The target was a DUF1934 domain-containing protein from Paenibacillus, possibly a single domain of it, and the binder was a nanobody of 117 residues.

Target sequence: MSVWSPVKLQIHSVADGEKVNQQVVGEALRKGNALYIRYVEEEQLPGSEPIRNTVKITDHSVKLIRHGGVESEQTFEQGKRLPGFYRSPYSSFALSTDTKELSLSLSNLSGKISFSYDLYVFEEQSGQLSISIEIQEDQ

Starting nanobody: QVQLVESGGGLVQPGGSLRLSCAASRSLNGAFAVGWYRQAPGKERESVASHRSGGSPEYADSVKGRFTISRDNAKNTVYLQMNSLKPEDTAVYYCTTFDLLIQFESWGQGTQVTVSS

Folding the sequences together gives this model.
């Protein structure tokens, strides 16, 4: 019987010397060979639904999925350039992510994931990013 | 997150000009795209001008040749030069950016432009 458990998330994002840090509450679930994390983004497009994030973590990959006011998917696997997208009522971008490093340090529903990548937008290299997510089970 | 603040709106006669400014709270060096939208009363918000990194500016047909989008990355500011204004240009004008770091479209609060005799 699978039950979503509350977690606290610390999300650290870095690109070209700029940093964003986010603290959010969410839920985590282990199912099959994956850890799933979900949360609602604080930002919301005008007149749109909230954006729901799902992070799917397996032994060798991270997939970021956004639904609602924004639709987006990005997949990260060490050493691979994988396709993705961003869509909103106002914009649509073809993305791909060339993952340079992927590090997973997880125990049950807690731990840390980190990944760094080159971001391509419409086949043009547009940035270099690093993301880390610290997950703490909230008992 | 990126905070955007528009300014430069106001009342202007037909045929006049205005320059809108949009100040960003963080560097625009990471902004893949910048843009201006407008919304007239009772209408949906529509694209006016946009400029993505590495591309040419794009404009709505109704403003092409009259409006110019630009940006000054040193000042973290996006501009919209509006010339030969018509009553049909009356709207609230919104600045937008798409920042690669947060991968989200940020929007300003809007500035009112009224073109009337």
């Amino acid at each position: 019987m699978s039950v979503w458990s509350p977690v606290k998330l610390q999300i650290h994002s870095v690109a070209d010397g700029e940093k964003v840090n986010q603290q959010v509450v969410g839920e985590a679930l282990r199912k099959g060979n994956a850890l799933y994390i979900r949360y609602v983004e604080e930002e919301q497009l005008p007149g749109s639904e909230p954006i729901r994030n799902t992070v799917k973590i397996t032994d060798h990959s991270v997939k970021l999925i956004r639904h609602g006011g924004v639709e987006s998917e990005q997949t990260f696997e060490q050493g691979k350039r994988l396709p993705g997208f961003y869509r909103s009522p106002y914009s649509s971008f073809a993305l791909s992510t060339d993952t340079k490093e992927l590090s997973l340090s997880l125990s049950n529903l807690s731990g840390k994931i980190s990944f760094s990548y080159d971001l391509y937008v419409f086949e043009e290299q547009s940035g270099q990013l690093s993301i880390s997510i610290e997950i703490q089970e909230d008992q | 997150q990126v905070q955007l603040v528009e300014s430069g709106g106001g009342l202007v006669q037909p045929g006049g000009s205005l320059r809108l400014s949009c100040a960003a709270s963080r560097s625009l060096n990471g902004a893949f795209a910048v843009g201006w939208y407008r919304q007239a009363p009772g209408k949906e918000r529509e694209s006016v001008a946009s400029h993505r990194s590495g591309g040419s500016p794009e404009y709505a047909d109704s403003v092409k040749g009259r409006f110019t989008i630009s940006r000054d990355n040193a000042k973290n500011t996006v501009y919209l030069q509006m010339n030969s204004l018509k009553p049909e240009d009356t709207a609230v004008y919104y600045c937008t950016t798409f920042d690669l770091l947060i991968q989200f479209e940020s929007w300003g609060q809007g500035t009112q432009v009224t073109v009337s005799s």

The site lay mostly on the target's strands. It included the stretch around Ala15 and Val20, a hydrophobic surface formed by Tyr86, Phe93, Leu119 and Val121, and polar groups such as Arg66, Gln74 and Ser88. The nanobody met it chiefly through CDR3, with help from CDR1, CDR2 and the framework. Numbering is sequential along each chain and follows no antibody scheme.

All structures and outcomes here were computed, and no affinity was measured. Each round made substitutions in the running best, initially the starting nanobody, and was compared with it.

## Round 1: positions 53, 98 and 102

The binder's Ser53 was changed to Ile, Phe98 to Glu and Ile102 to Val. Ser53, in CDR2, had grazed target Glu124. In CDR3, Phe98 had rested against target Tyr86 and Phe93, and Ile102 against target Val20.

The combination was computed to be highly unfavorable and was dropped. The model could no longer place the nanobody reliably. Putting a carboxylate against two aromatic rings was a plausible cause, though the substitutions were not separated.

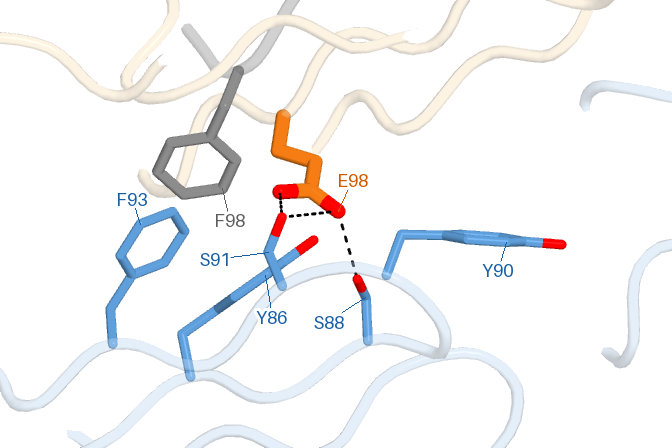
Phe98 to Glu near target Tyr86 and Phe93, with the old side chain in gray, the new one in orange and the target's residues in blue. Each close-up shows one of several predicted models, with close polar atoms joined by dashes; the text counts only contacts that most of the models share.

## Round 2: position 105

Glu105 to Arg altered a CDR3 residue that had hydrogen-bonded to target Tyr86, Ser88 and Ser91 while lying against the tyrosine.

By the model, this variant was far less likely to bind, and it was discarded. No dependable pose emerged. A carboxylate accepts hydrogen bonds well from clustered hydroxyls, and the longer, positively charged arginine, a donor, probably could not take its place.

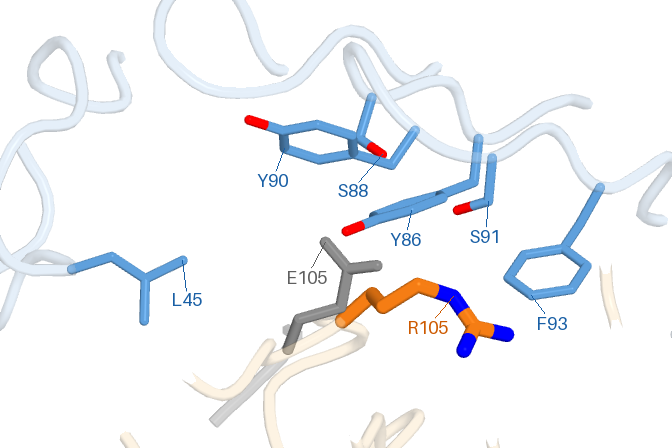
Glu105 to Arg, with target Tyr86, Ser88 and Ser91.

## Round 3: positions 33, 55 and 104

This round combined Ala33 to Gln in CDR1, Gly55 to Arg in CDR2 and Phe104 to Gly in CDR3. Neither Ala33 nor Gly55 had made lasting contact, whereas Phe104 had lain against target Glu43, Gln44, Leu45, Ile51 and Val70.

The set was computed to be favorable and became the running best. Arg55 formed a salt bridge with target Glu124, Gln33 brushed target Ser91 and Phe93, and Gly104 only skimmed target Tyr86. The binder's Glu105 also gained contact with target Leu45. The new charge pair or a more adaptable CDR3 may have helped, but no substitution could be credited alone. The large phenylalanine was dispensable in this combination.

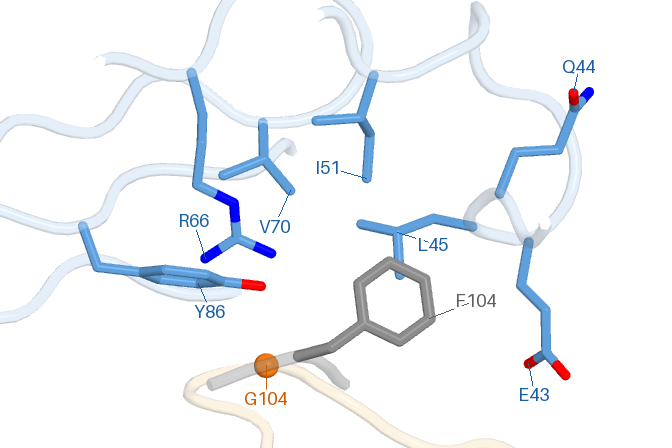
Phe104 to Gly, with target Glu43, Gln44, Leu45, Ile51, Val70 and Tyr86.

## Round 4: positions 103, 104 and 105

CDR3 received Gln103 to Asn, Gly104 to Arg and Glu105 to Ser. Gln103 had hydrogen-bonded to target Gln74 and Tyr117, and through its backbone to target Arg66. Gly104 had been near target Tyr86, and Glu105 had engaged the target's hydroxyl cluster and Leu45.

The result was far less likely to bind, by the model, and was rejected. Asn103 lost the bond to target Tyr117, and Ser105 lost target Ser91 and Leu45. Arg104 made salt bridges with target Glu41 and Glu43, but also lay against the like-charged target Arg66. The new charge pairs apparently could not offset the shortened polar side chains, or arginine itself fitted poorly.

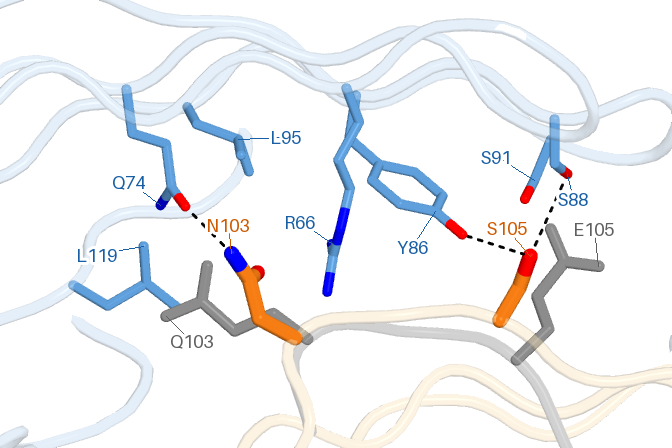
Glu105 to Ser and Gln103 to Asn, with target Arg66, Gln74, Tyr86, Ser88 and Ser91.

## Round 5: position 98

Phe98 to Ile replaced the binder ring that touched target Tyr86 and Phe93 with a branched aliphatic group.

The substitution was computed to be unfavorable, so Phe98 stayed. Ile98 reached target Phe93 but no longer Tyr86, suggesting that it was too short or the wrong shape to span both rings.

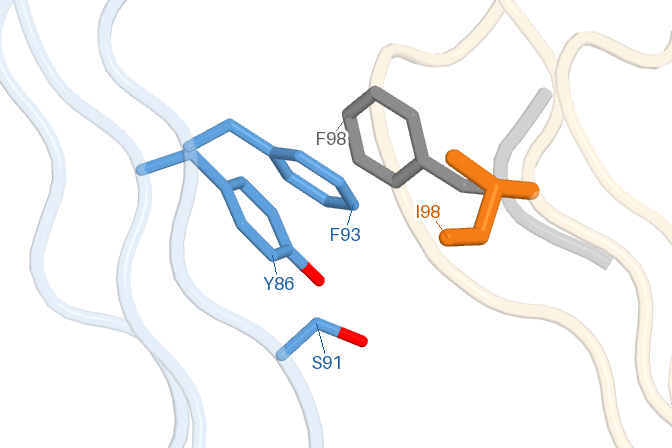
Phe98 to Ile, with target Tyr86, Ser91 and Phe93.

## Round 6: position 98

Phe98 to Leu put a different aliphatic side chain at the same contact with target Tyr86 and Phe93.

This variant was less likely to bind, by the model, and was set aside. Leu98 touched both target rings, so a lost partner could not explain it. Together with the isoleucine result, this suggested that a broad, flat aromatic face suited the spot better than hydrophobicity alone.

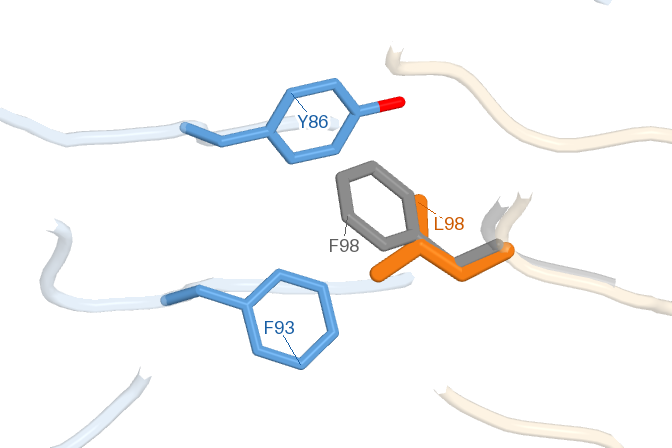
Phe98 to Leu, with target Tyr86 and Phe93.

## Round 7: positions 100, 101 and 102

The substitutions were Leu100 to Ile, Leu101 to Asp and Ile102 to Gly, all in CDR3. Leu100 had contacted target Leu119 and Ser126. Leu101 had nestled along target Ser13 to Ala15 and Glu18 to Val20, and Ile102 had also touched that valine.

Together they were computed to be strongly unfavorable, and none was kept. Ile100 exchanged target Leu119 for Asp16, while Asp101 and Gly102 made only glancing contacts. Stripping nonpolar surface from this segment and adding a charge probably undid its fit, although the blame could not be divided.

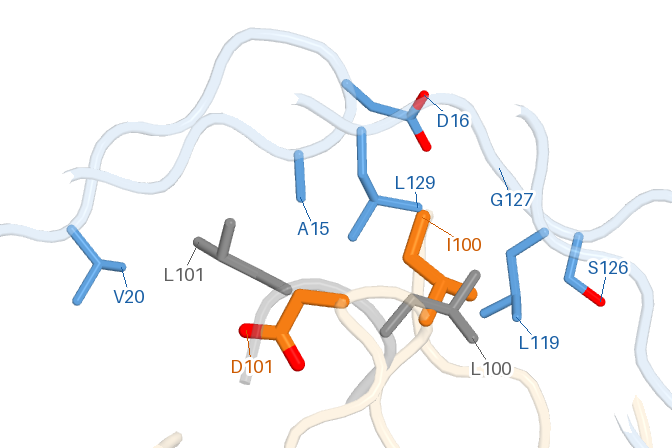
Leu101 to Asp and Leu100 to Ile, with target Ala15, Asp16, Val20, Leu119 and Ser126.

## Round 8: position 32

Phe32 to Tyr added a hydroxyl to the CDR1 ring that sat against target Phe93 and Val121.

By the model, the variant was more likely to bind, and it became the running best. Tyr32 kept both partners and also touched target Ser126. The hydroxyl may have suited the polar edge of this hydrophobic patch. However, no new hydrogen bond appeared, and phenylalanine reached that serine in other designs, so the contacts did not fully explain the gain.

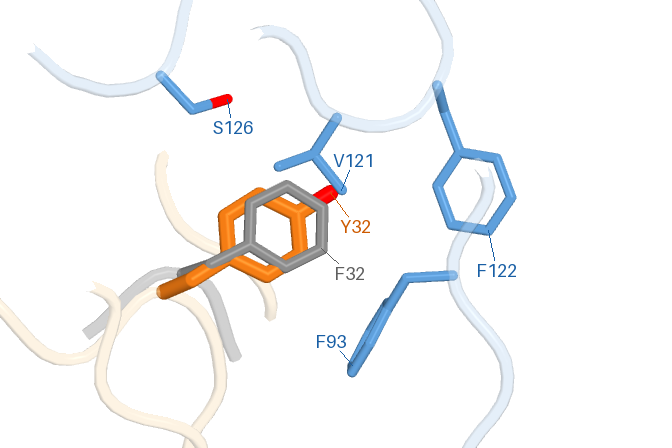
Phe32 to Tyr, with target Phe93, Val121, Phe122 and Ser126.

## Round 9: positions 27, 32 and 100

Ser27 to Asn and Tyr32 to Arg in CDR1 accompanied Leu100 to Lys in CDR3. Ser27 had touched target Glu18, Tyr32 had met target Phe93, Val121 and Ser126, and Leu100 had met target Leu119 and Ser126.

The model rated the combination unfavorable, leaving the running best unchanged. Arg32 formed a salt bridge with target Glu124 and Lys100 with target Asp16, but they gave up target Phe93 and Leu119, respectively. Asn27 had no lasting partner, and the binder's Arg55 lost its own bridge to Glu124. Trading hydrophobic contact for charge pairs seemed a poor exchange.

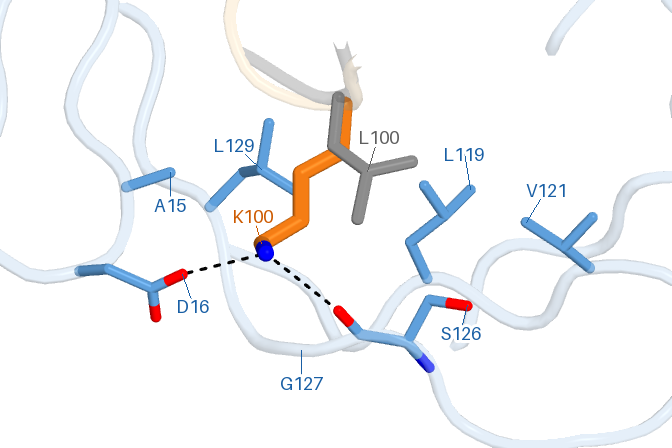
Leu100 to Lys, with target Ala15, Asp16, Leu119, Ser126, Gly127 and Leu129.

## Round 10: positions 26, 32 and 100

Here Arg26 was changed to Lys, Tyr32 to Phe and Leu100 to Phe. Arg26, in CDR1, had only brushed target Glu18. Tyr32 had touched target Phe93, Val121 and Ser126, and Leu100 target Leu119 and Ser126.

This design was less likely to bind, by the model, and was not carried forward. Lys26 stayed peripheral, and Phe32 kept the tyrosine's partners. Phe100 left target Ser126 and contacted target Phe93, Leu95, Leu119 and Val121, while the binder's Leu101 lost target Lys19. The larger ring may have shifted CDR3, but undoing the substitution from round 8 could also have explained the decline.

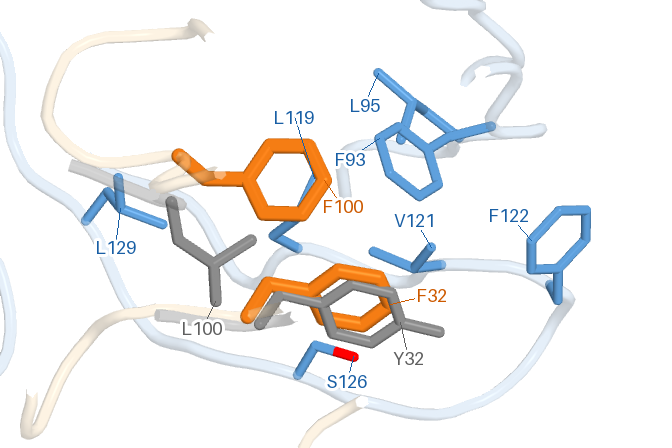
Leu100 to Phe and Tyr32 to Phe, with target Phe93, Leu95, Leu119, Val121 and Ser126.

## Round 11: position 100

Leu100 to Met placed an unbranched side chain where the binder's leucine had met target Leu119 and Ser126.

The computed effect was neutral, and Leu100 was retained. Met100 kept the same partners, and the binder's Gln33 gained a hydrogen bond to target Ser91. A flexible nonpolar residue of similar size apparently filled the space equally well.

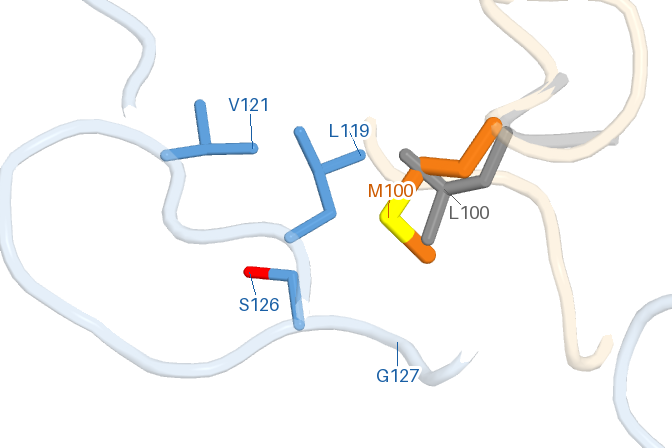
Leu100 to Met, with target Leu119, Val121, Ser126 and Gly127.

## Round 12: position 32

Tyr32 to Lys exchanged the binder ring beside target Phe93, Val121 and Ser126 for a flexible, charged chain.

The variant was much less likely to bind, by the model, and was abandoned. Lys32 merely grazed target Ser126, and the binder's Ile102 lost target Val20. This single substitution suggested that covering the target's Phe93 and Val121 mattered to the wider interface.

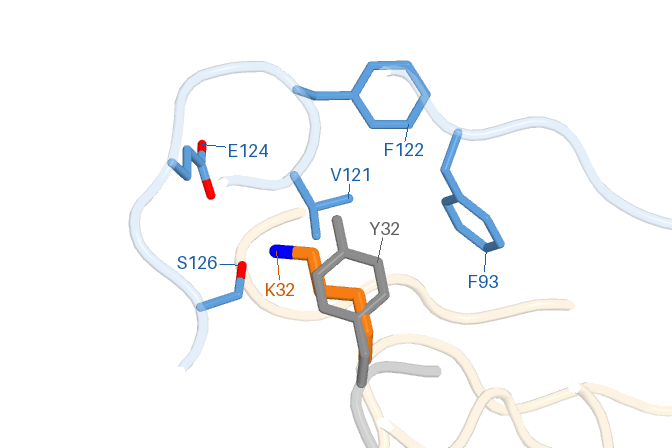
Tyr32 to Lys, with target Phe93, Val121, Glu124 and Ser126.

## Round 13: position 30

Gly30 to Leu added a side chain at a CDR1 position that had made no consistent contact with the target.

It was computed to be favorable and joined the running best. Leu30 lay against target Ala15, Asp16 and Glu18, probably helping by covering the alanine and the carbon portions of the acidic residues. The gain came even though the binder's Glu105 lost its hydrogen bond to target Ser91.

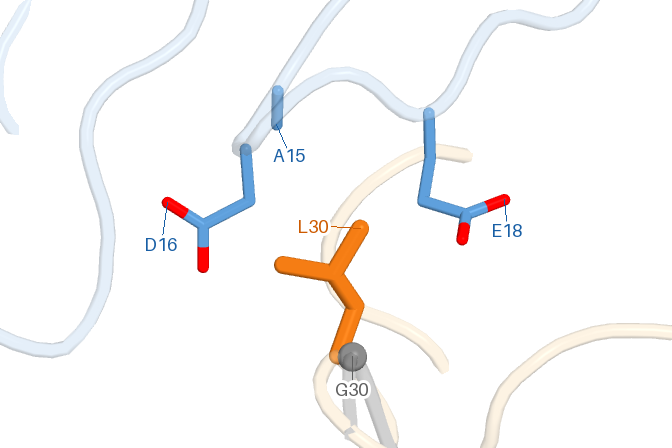
Gly30 to Leu, with target Ala15, Asp16 and Glu18.

## Round 14: position 52

Arg52 to Met removed the charge from a CDR2 residue that had leaned on target Phe122.

By the model, the likelihood of binding was about the same, and Arg52 remained. Met52 kept target Phe122 and added Phe93, which suggested that the positive charge was not needed for this contact.

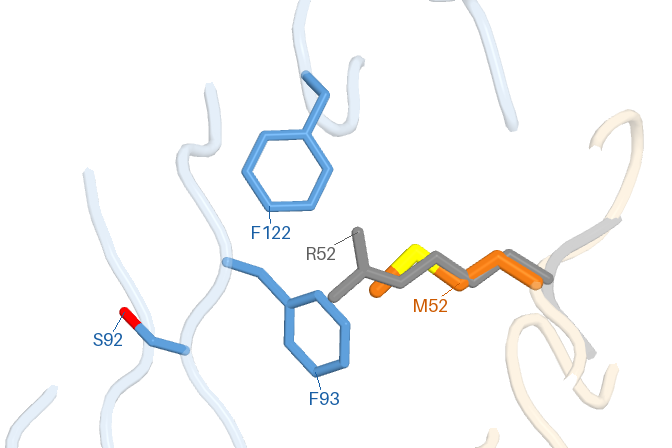
Arg52 to Met, with target Ser92, Phe93 and Phe122.

## Round 15: position 30

Leu30 to Lys introduced a positive charge where the binder's leucine had touched target Ala15, Asp16 and Glu18.

The model found little difference, so the running best kept leucine. Lys30 contacted target Ala15 and Asp16 and formed a salt bridge with the latter, while the binder's Asn29 gained a hydrogen bond to target Glu18. Lysine's carbon chain and these polar contacts seemingly matched what leucine supplied.

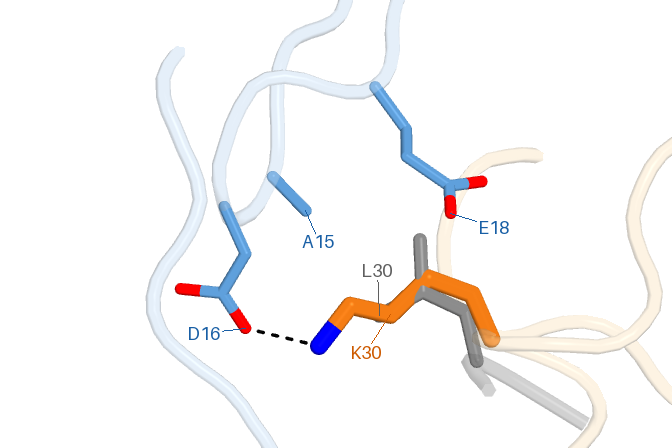
Leu30 to Lys, with target Ala15, Asp16 and Glu18.

## Round 16: positions 98, 101 and 102

CDR3 received Phe98 to Tyr, Leu101 to Ile and Ile102 to Thr. Phe98 had contacted target Tyr86 and Phe93, Leu101 the target stretch from Ser13 to Val20, and Ile102 target Val20.

The set was computed to be roughly neutral and was not adopted. Tyr98 kept both aromatic partners, Ile101 kept all but target Glu18, and Thr102 lightly touched target Val20 and Arg66. Preserving a ring at 98 and a hydrophobic residue at 101 probably made the set tolerable, though offsetting effects were possible.

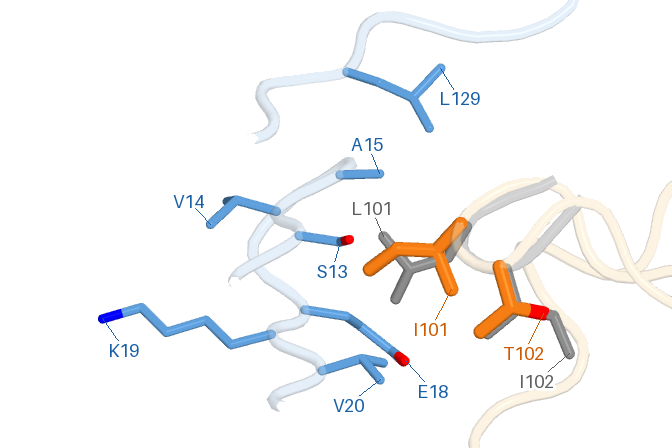
Leu101 to Ile and Ile102 to Thr, with target Ser13, Val14, Ala15, Glu18, Lys19 and Val20.

## Round 17: position 52

Arg52 to Leu shortened the binder side chain that rested on target Phe122.

The variant was about as likely to bind as the running best, by the model, and did not replace it. Leu52 only skimmed target Phe93 and Phe122. With methionine also neutral, this contact appeared to contribute little.

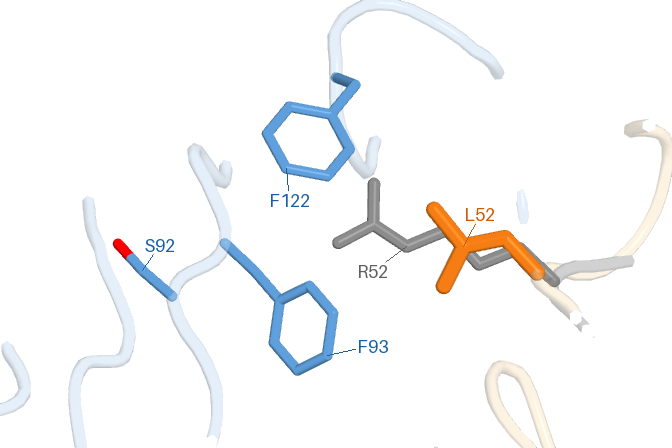
Arg52 to Leu, with target Ser92, Phe93 and Phe122.

## Round 18: positions 26, 32 and 53

Arg26 to Lys, Tyr32 to Ile and Ser53 to Thr were made together. Arg26 had brushed target Glu18 and Val20, Tyr32 had covered target Phe93 and Val121, and Ser53 had grazed target Glu124.

The combination was computed to be unfavorable and was dropped. Ile32 kept only target Val121, Lys26 remained marginal, and Thr53 had no persistent contact. The binder's Leu100 lost target Leu119, and its Ile102 lost target Val20. Removing the ring at 32 was the likeliest cause, in keeping with round 12, but it was not isolated here.

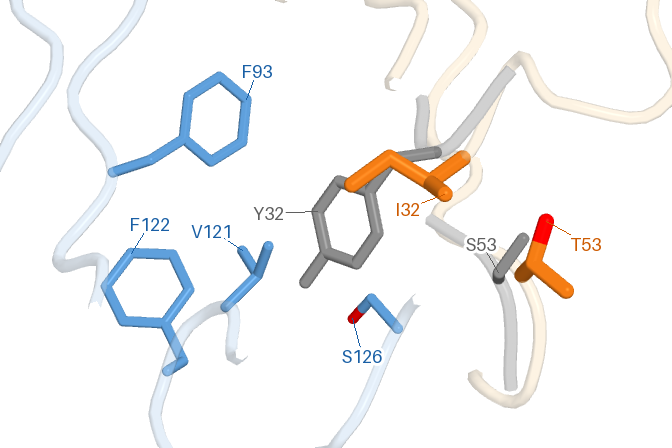
Tyr32 to Ile and Ser53 to Thr, with target Phe93, Val121, Phe122 and Ser126.

## The resulting design

The best design overall came from round 13 and carried Gly30 to Leu, Phe32 to Tyr, Ala33 to Gln, Gly55 to Arg and Phe104 to Gly. By the model, it was far more likely to bind than the starting nanobody, and its interface was predicted with confidence. The Arg55 salt bridge seen in round 3 was not among its contacts.

Final nanobody: QVQLVESGGGLVQPGGSLRLSCAASRSLNLAYQVGWYRQAPGKERESVASHRSGRSPEYADSVKGRFTISRDNAKNTVYLQMNSLKPEDTAVYYCTTFDLLIQGESWGQGTQVTVSS

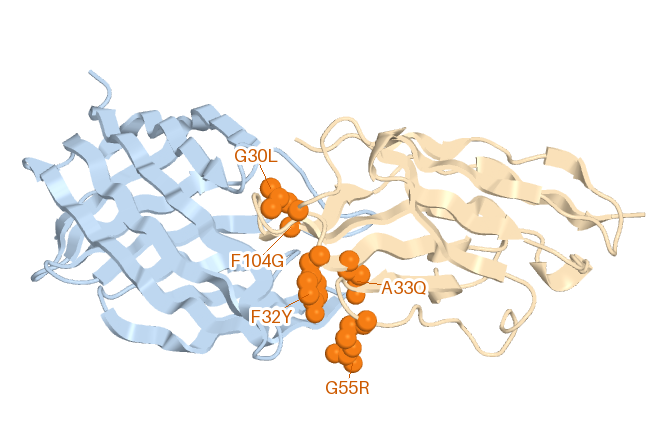
The whole final complex, with the target in pale blue, the binder in pale orange and the side chains that differ from the start as orange spheres.

## What the predictions favored

The predictions favored aromatic residues at binder positions 32 and 98, on the target's Phe93 and its neighbors Val121 and Tyr86. Tyrosine did best at 32, and phenylalanine outperformed leucine and isoleucine at 98. Medium-sized nonpolar side chains suited position 100, against target Leu119, and position 101, against target Ala15 and Val20. At position 30, leucine improved on glycine beside target Ala15 and Asp16, and lysine did about as well as leucine.

The favored polar contacts came from the binder's Glu105, at target Tyr86 and Ser88, and Gln103, at target Arg66, Gln74 and Tyr117, although the latter was never varied alone. Position 104 could be glycine, and position 52 was tolerant. The framework's Tyr37 and Trp107 contacted target Tyr90 but went untested.

The predictions argued against arginine at 105, lysine at 32 and aliphatic replacements at 98. Combinations that put charge at 98, 100 or 101, or shortened both 103 and 105, also fared poorly. New salt bridges did not rescue designs that gave up the central hydrophobic contacts or hydrogen bonds.